Student: The target is subunit F of the V-type H+-transporting ATPase, with this sequence: MKMYLISDNIDTLTGMRLAGVEGAVVHKREELKEELDKALADKTIGIILLTEKFGREFPEIIDNVKLERKLPLIVEIPDRHGTGRKPDFITSYVNEAIGLKL

The starting design is a minibinder of 92 residues: GEDDLVEFILEEVKDPEDRRQLRELAYVIFKKVGISEEMMKVFRKAVKEVKKGDLKKGLEILLEYAIETGSYKAMAPLGPLLYTLWIVLKNQ

Predicted structure:
Amino acid sequence: MKMYLISDNIDTLTGMRLAGVEGAVVHKREELKEELDKALADKTIGIILLTEKFGREFPEIIDNVKLERKLPLIVEIPDRHGTGRKPDFITSYVNEAIGLKL
Amino acid sequence: GEDDLVEFILEEVKDPEDRRQLRELAYVIFKKVGISEEMMKVFRKAVKEVKKGDLKKGLEILLEYAIETGSYKAMAPLGPLLYTLWIVLKNQ
């Protein structure tokens, strides 16, 4: 099975391509819905990675997929533009994880 | 147990602040998931792959277990932890 990234920024996509994960960059609600629908229709995709912004800004799209499906797994990743730079990368993500969006 | 797994995750993390924050993230996620001994064994395998730089294989290990056991919702939150570890190690 494959995995696919839908990112709100090119830096995250660039980093994930180096890790062997293909994807797309989208910015608008309609683009997200379209790209997500394409990925969901591809039965060879078992994991969809999403930059976490999409779950915050468009929960009606993302939460429905999570509730309605066992597969693919939806993995929300930090929206830090792929740098992992200090000082606040992990702190910000810990605070959001405590907020229970995972 | 969980403490041993957390120390295994942190073993190659050099920066003291990254270690502290990643430790906190790990325990928050493990509690949220209700992590079992079996899940810890699987996650340790995934962490080994991430330590080698293979995030993709690490995530595949989680997927394979989720499919095999039906534990989809439990395994998904472990993905962000693997990704965060990969980013931290990559930037050292």
């Amino acid at each position: 099975m494959k995995m696919y990234l839908i990112s709100d920024n090119i830096d995250t996509l660039t980093g994930m391509r180096l890790a062997g994960v293909e994807g797309a960059v989208v910015h608008k609600r309609e683009e997200l819905k379209e790209e997500l629908d394409k990925a969901l229709a591809d039965k060879t995709i078992g994991i969809i990675l999403l930059t976490e912004k999409f779950g915050r800004e468009f929960p009606e799209i993302i939460d429905n997929v999570k509730l309605e499906r066992k597969l693919p797994l939806i993995v929300e990743i930090p929206d830090r533009h792929g740098t992992g730079r200090k000082p606040d990368f992990i702190t910000s993500y810990v605070n959001e994880a405590i907020g229970l969006k995972l | 147990g969980e403490d041993d797994l957390v120390e295994f995750i942190l073993e190659e993390v050099k920066d003291p602040e990254d270690r502290r924050q990643l430790r906190e993230l790990a325990y928050v996620i493990f509690k949220k998931v209700g992590i079992s001994e079996e899940m810890m064994k699987v996650f340790r395998k995934a962490v080994k792959e991430v330590k080698k730089g293979d995030l993709k294989k690490g995530l595949e290990i989680l997927l394979e277990y989720a499919i095999e056991t039906g534990s989809y919702k439990a395994m998904a939150p472990l993905g962000p932890l693997l990704y965060t570890l990969w980013i931290v190690l990559k930037n050292q």

Where do the two meet?

Tutor: All structures and binding outcomes here are computed predictions, with no experimental measurement behind them. The site is largely hydrophobic. Binder helix 4 lies against target strand residues M3, I47 and L73. Helix 5 runs from the target's L71 across V75 and I77 to M16 and F89, while helix 2 meets a target helix bearing I90, Y93, V94 and I98.

Student: Call the best design so far the parent. What does A66M, in helix 4, do?

Tutor: Predicted affinity is much lower. The parent's A66 sits against target L73, and with methionine there the binder has no reliable placement. The space probably suits only a small side chain.

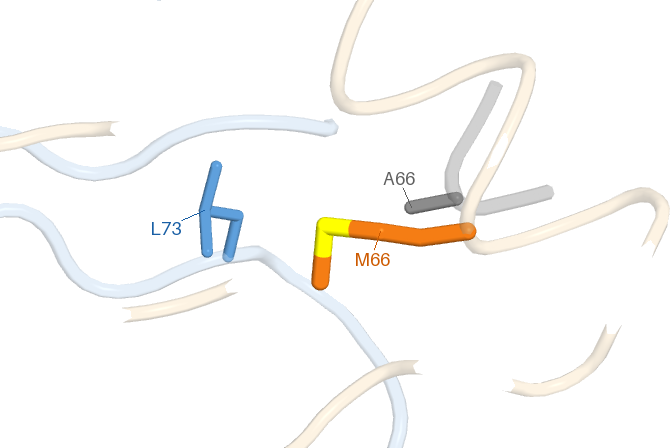
A66M is shown with the old side chain in gray, the new one in orange and target L73 in blue. The close-ups each come from a single predicted structure, whose polar contacts are dashed; the discussion ignores those that don't recur across predictions.

Student: And Y83F, in helix 5?

Tutor: That variant is expected to be a much weaker binder. Y83 contacts the target's M16, I77 and P78, but the phenylalanine version yields no convincing complex. Only the hydroxyl is removed, which suggests a useful polar role, though the contacts reveal no hydrogen-bond partner.

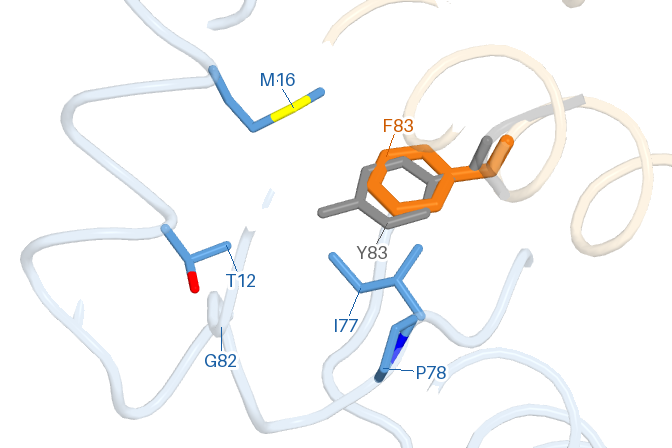
Y83F is shown with target M16, I77 and P78.

Student: What about L63A, in helix 4?

Tutor: It lowers predicted affinity. L63 nestles among target M1, G46, I47 and L73. Alanine is probably too short to fill that hydrophobic patch, and how the variant docks is uncertain.

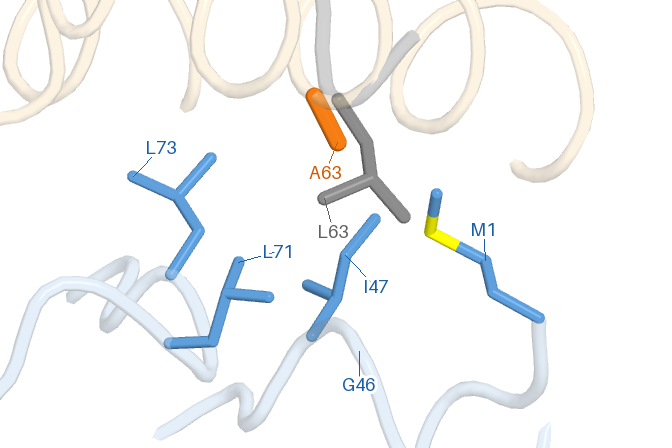
L63A appears among target M1, G46, I47 and L73.

Student: How does L25Y fare in helix 2?

Tutor: It is expected to be a weaker binder than the parent. L25 rests on the target's Y93 and V94, whereas the tyrosine variant has no dependable fit. A rigid, larger ring may not settle where leucine does.

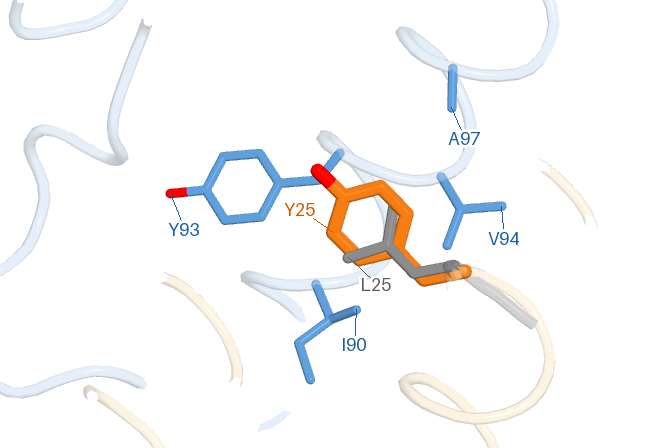
L25Y is drawn beside target I90, Y93, V94 and A97.

Student: And L25F/G79Y, which changes helices 2 and 5?

Tutor: Predicted affinity is far lower. In the parent, L25 meets target Y93 and V94, and G79 just grazes target V75. With both rings added, no clear binding arrangement emerges. Either could crowd the interface, and this variant cannot separate them.

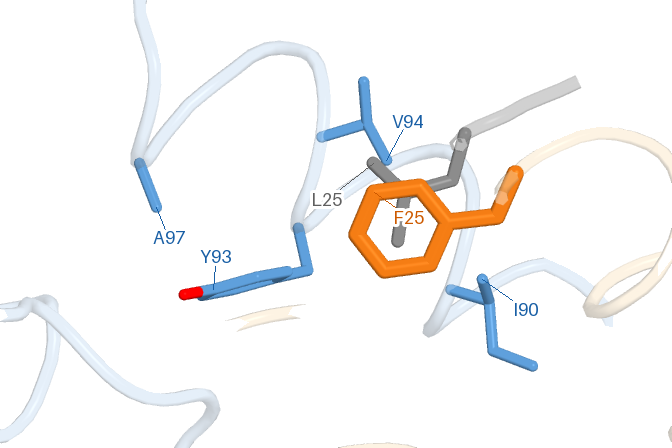
L25F is drawn beside target I90, Y93, V94 and A97.

Student: What happens when K56E/E60R reverses two charges in helix 4?

Tutor: The result is expected to be a much weaker binder. K56 lies against target M3, which E60 only brushes, and the variant cannot be placed with any certainty. The local charge pattern may matter, but neither original residue has a salt bridge to the target that would explain the loss.

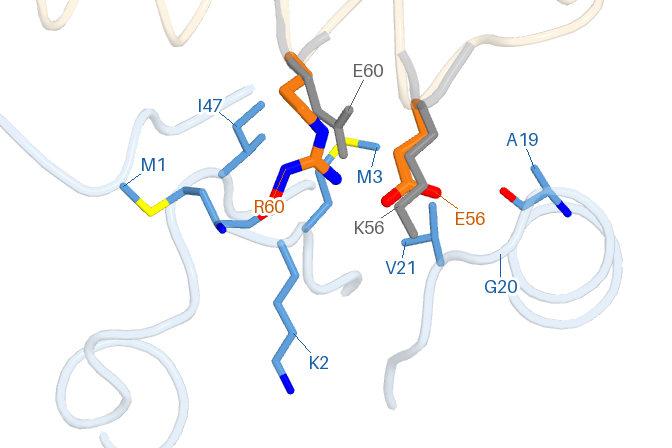
K56E/E60R is shown with target M1, K2, M3, G20 and V21.

Student: What about E24R/I87E, in helices 2 and 5?

Tutor: Predicted affinity is higher, and this variant becomes the parent. E24 has no consistent target contact, while R24 reaches target V94, presumably using its long aliphatic stem. At binder position 87, isoleucine's packing against target F89 gives way to a salt bridge between glutamate and target R80. The binder's K56 also picks up target G20 and V21. Both changes make chemical sense, but they arrive together, so neither can take the credit alone.

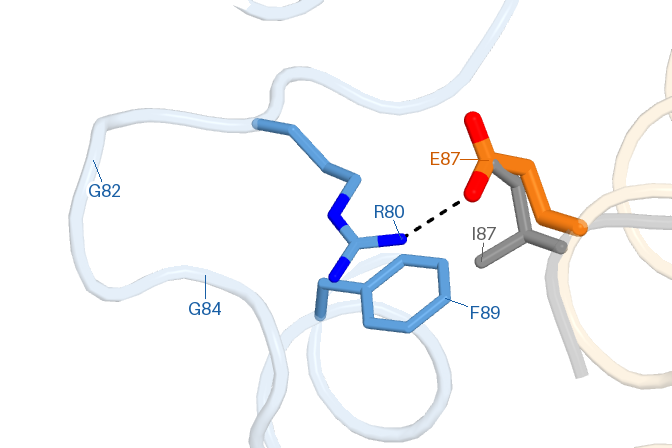
I87E is shown with target R80 and F89.

Student: From that parent, what does L63D/T84V do in helices 4 and 5?

Tutor: It gives a far lower predicted affinity. The parent's L63 occupies the patch around target I47 and L73, and T84 touches target I90, but the variant has no trustworthy docking. Burying a charged aspartate among hydrophobic residues is a plausible cost, although the pair alone does not establish that.

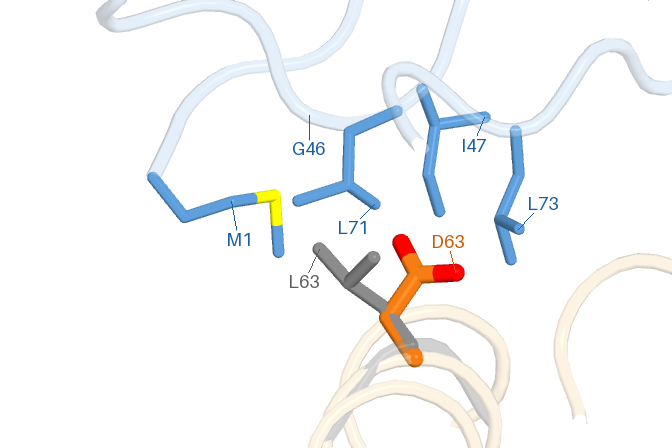
L63D is overlaid on the parent's pose, with target M1, G46, I47, L71 and L73.

Student: And K56W, in helix 4?

Tutor: This is expected to be a much weaker binder. K56 now lies along target M3, G20 and V21, and tryptophan leaves the complex poorly defined. Its broad ring may be unable to follow a surface that flexible lysine can.

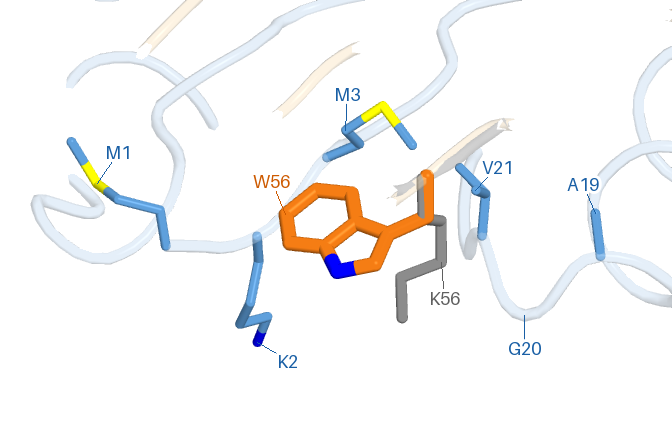
K56W appears beside target M3, G20 and V21.

Student: What does L25A do in helix 2?

Tutor: Predicted affinity is much lower. Without the leucine that covers target Y93 and V94, the binder finds no secure position. Since tyrosine also loses here, the site seems to want a medium-sized aliphatic side chain.

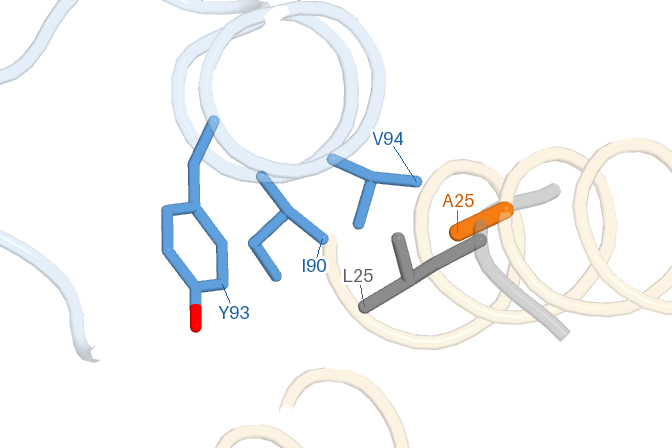
L25A is shown with target I90, Y93 and V94.

Student: How about G79D, in helix 5?

Tutor: The variant is expected to be a far weaker binder. G79 makes only glancing contact with target V75, yet aspartate leaves no credible complex. There may be little room for a side chain, or too little water for a charge, so a faint contact need not mean a free position.

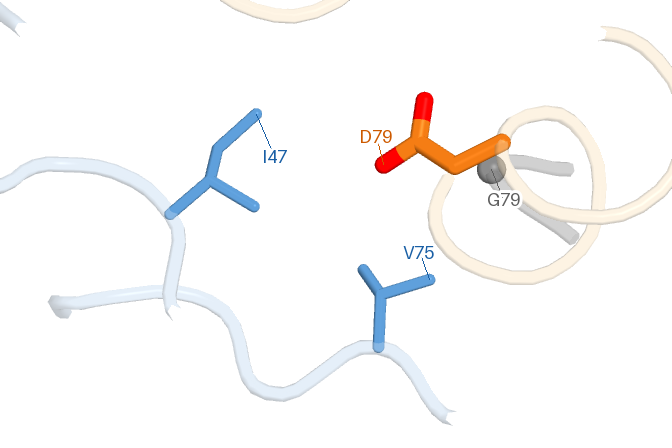
G79D is drawn with target I47 and V75.

Student: And L59Q, in helix 4?

Tutor: It lowers predicted affinity sharply. L59 presses against target M3, and the glutamine variant's placement is unresolved. Glutamine is similar in size, so the likely trouble is a polar amide on a hydrophobic surface.

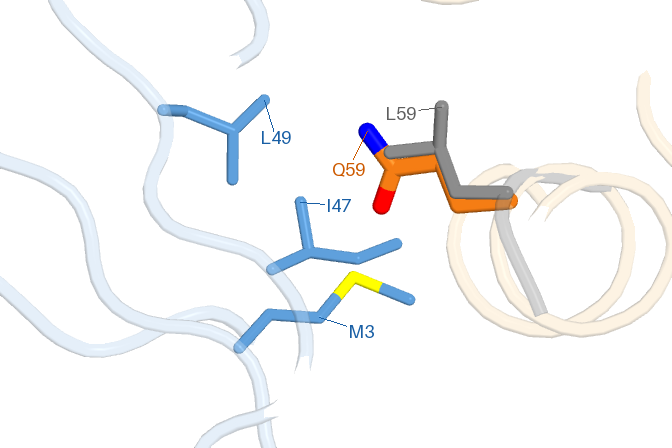
L59Q is overlaid on the parent's pose, with target M3, I47 and L49.

Student: What comes of Y83F/K90N, both in helix 5?

Tutor: It is expected to be a weaker binder. F83 keeps tyrosine's contacts with target M16, I77 and P78. The light touch of K90 on target G15 disappears with asparagine, and binder K56 loses target G20 and V21. Y83F is unfavorable alone in the starting design, so it may contribute here, but K90N could too.

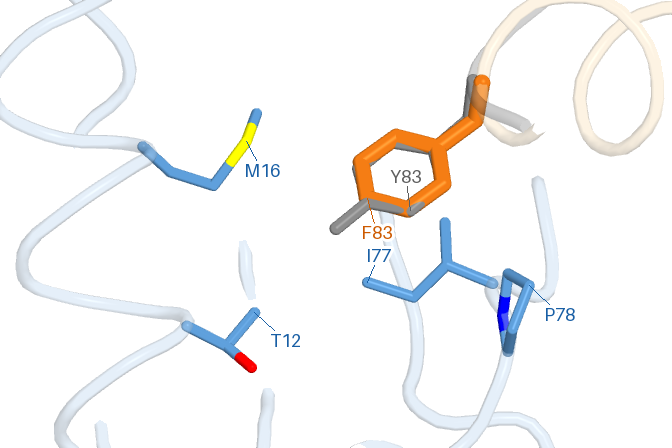
Y83F appears with target T12, M16, I77 and P78.

Student: What about E60V, in helix 4?

Tutor: Predicted affinity is lower. In this parent E60 rests against target M3, while valine only skims M3 and I47. Binder P80 also loses contact with target E76. Reach may count for more than hydrophobicity at this position.

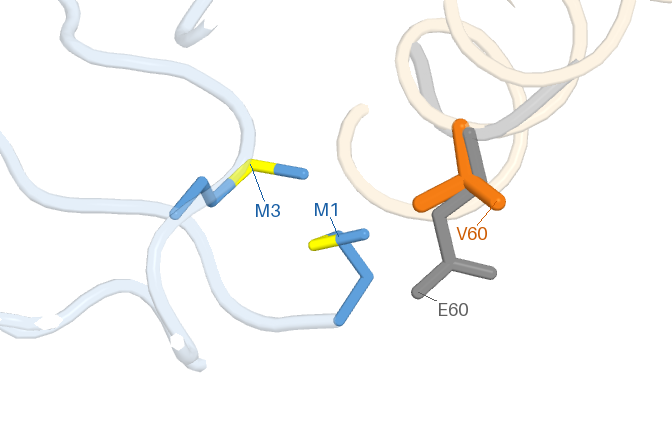
E60V is shown with target M1 and M3.

Student: And K56Y, in the same helix?

Tutor: That is expected to be a weaker binder too. Tyrosine keeps lysine's contacts with target M3, G20 and V21, but others shift. Binder D18, L59 and E87 gain target I90, L49 and F89 respectively, while binder E60, P80 and W86 lose target M3, E76 and A19. This exchange does not clearly explain the decline.

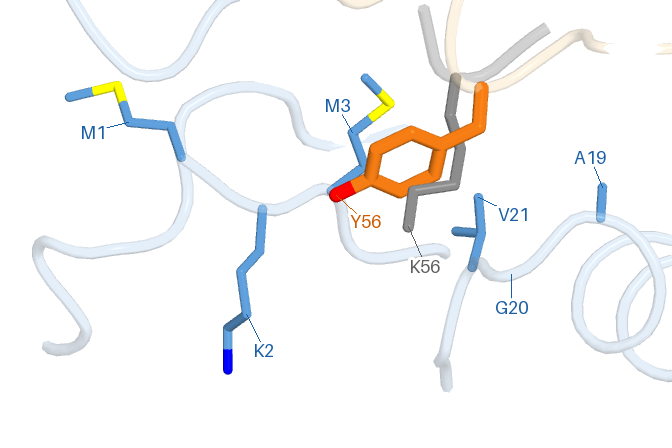
K56Y appears beside target M3, G20 and V21.

Student: What does T84V do by itself in helix 5?

Tutor: Predicted affinity is higher, so the change joins E24R/I87E in the parent. Valine keeps threonine's contact with target I90 and adds target P78. It has nearly the same shape, with a methyl replacing the hydroxyl, which probably suits these nonpolar neighbors. This also points to L63D as the harmful part of L63D/T84V.

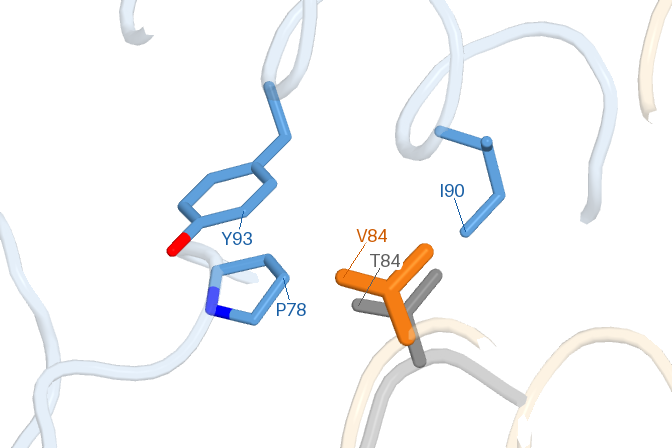
T84V is drawn with target P78, I90 and Y93.

Student: And P80G, also in helix 5?

Tutor: It is expected to be a much stronger binder, and the change is kept. P80 sits against target V75 and Y93, whereas glycine only brushes those two and target E76. Elsewhere, binder D18 gains a salt bridge with target R85. Thinner local contact does not explain the gain. Proline lacks the backbone NH used in helical hydrogen bonding, so removing it may relieve strain or let the binder settle differently.

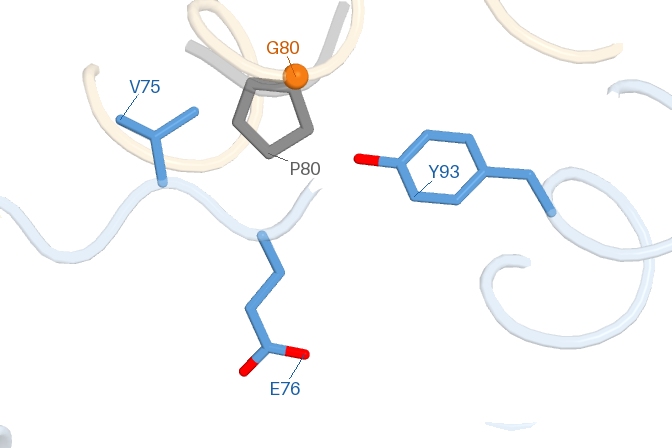
P80G is shown with target V75, E76 and Y93.

Student: Which design is best overall?

Tutor: The one carrying E24R/P80G/T84V/I87E, which has a confidently modelled interface and a much higher predicted affinity than the start: GEDDLVEFILEEVKDPEDRRQLRRLAYVIFKKVGISEEMMKVFRKAVKEVKKGDLKKGLEILLEYAIETGSYKAMAPLGGLLYVLWEVLKNQ

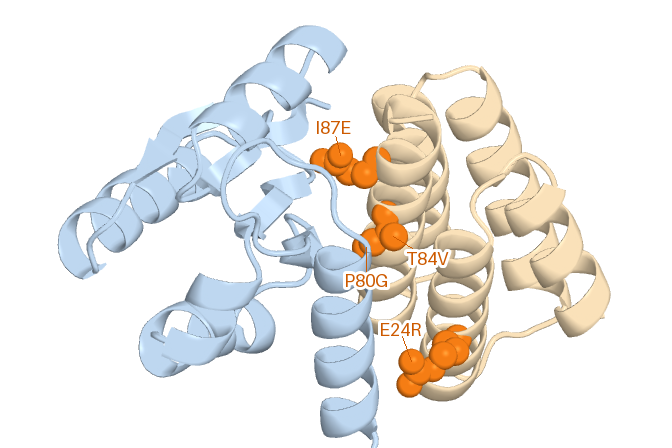
The final complex has the target in pale blue and the binder in pale orange, with side chains that differ from the start as orange spheres.

Student: So what does this target want from a binder?

Tutor: The predictions favor a closely fitted hydrophobic face. On binder helix 4, that means leucines at 59 and 63 over the target's strands and a small alanine at 66, with the long, flexible K56 and E60 alongside. On helix 2, they favor leucine at 25 against target Y93 and V94.

On helix 5, they favor tyrosine at 83 against target M16, I77 and P78, valine at 84 near target I90, glycine at 79, and glycine over proline at 80. Binder R24 and E87 are favored as a pair, with the glutamate meeting target R80, while binder D18 pairs with target R85.

They disfavor polar or charged replacements at binder positions 59, 63 and 79, shortening the leucines at 25 and 63, aromatic rings at 25 and 56, added bulk at 66, and removing the hydroxyl at 83.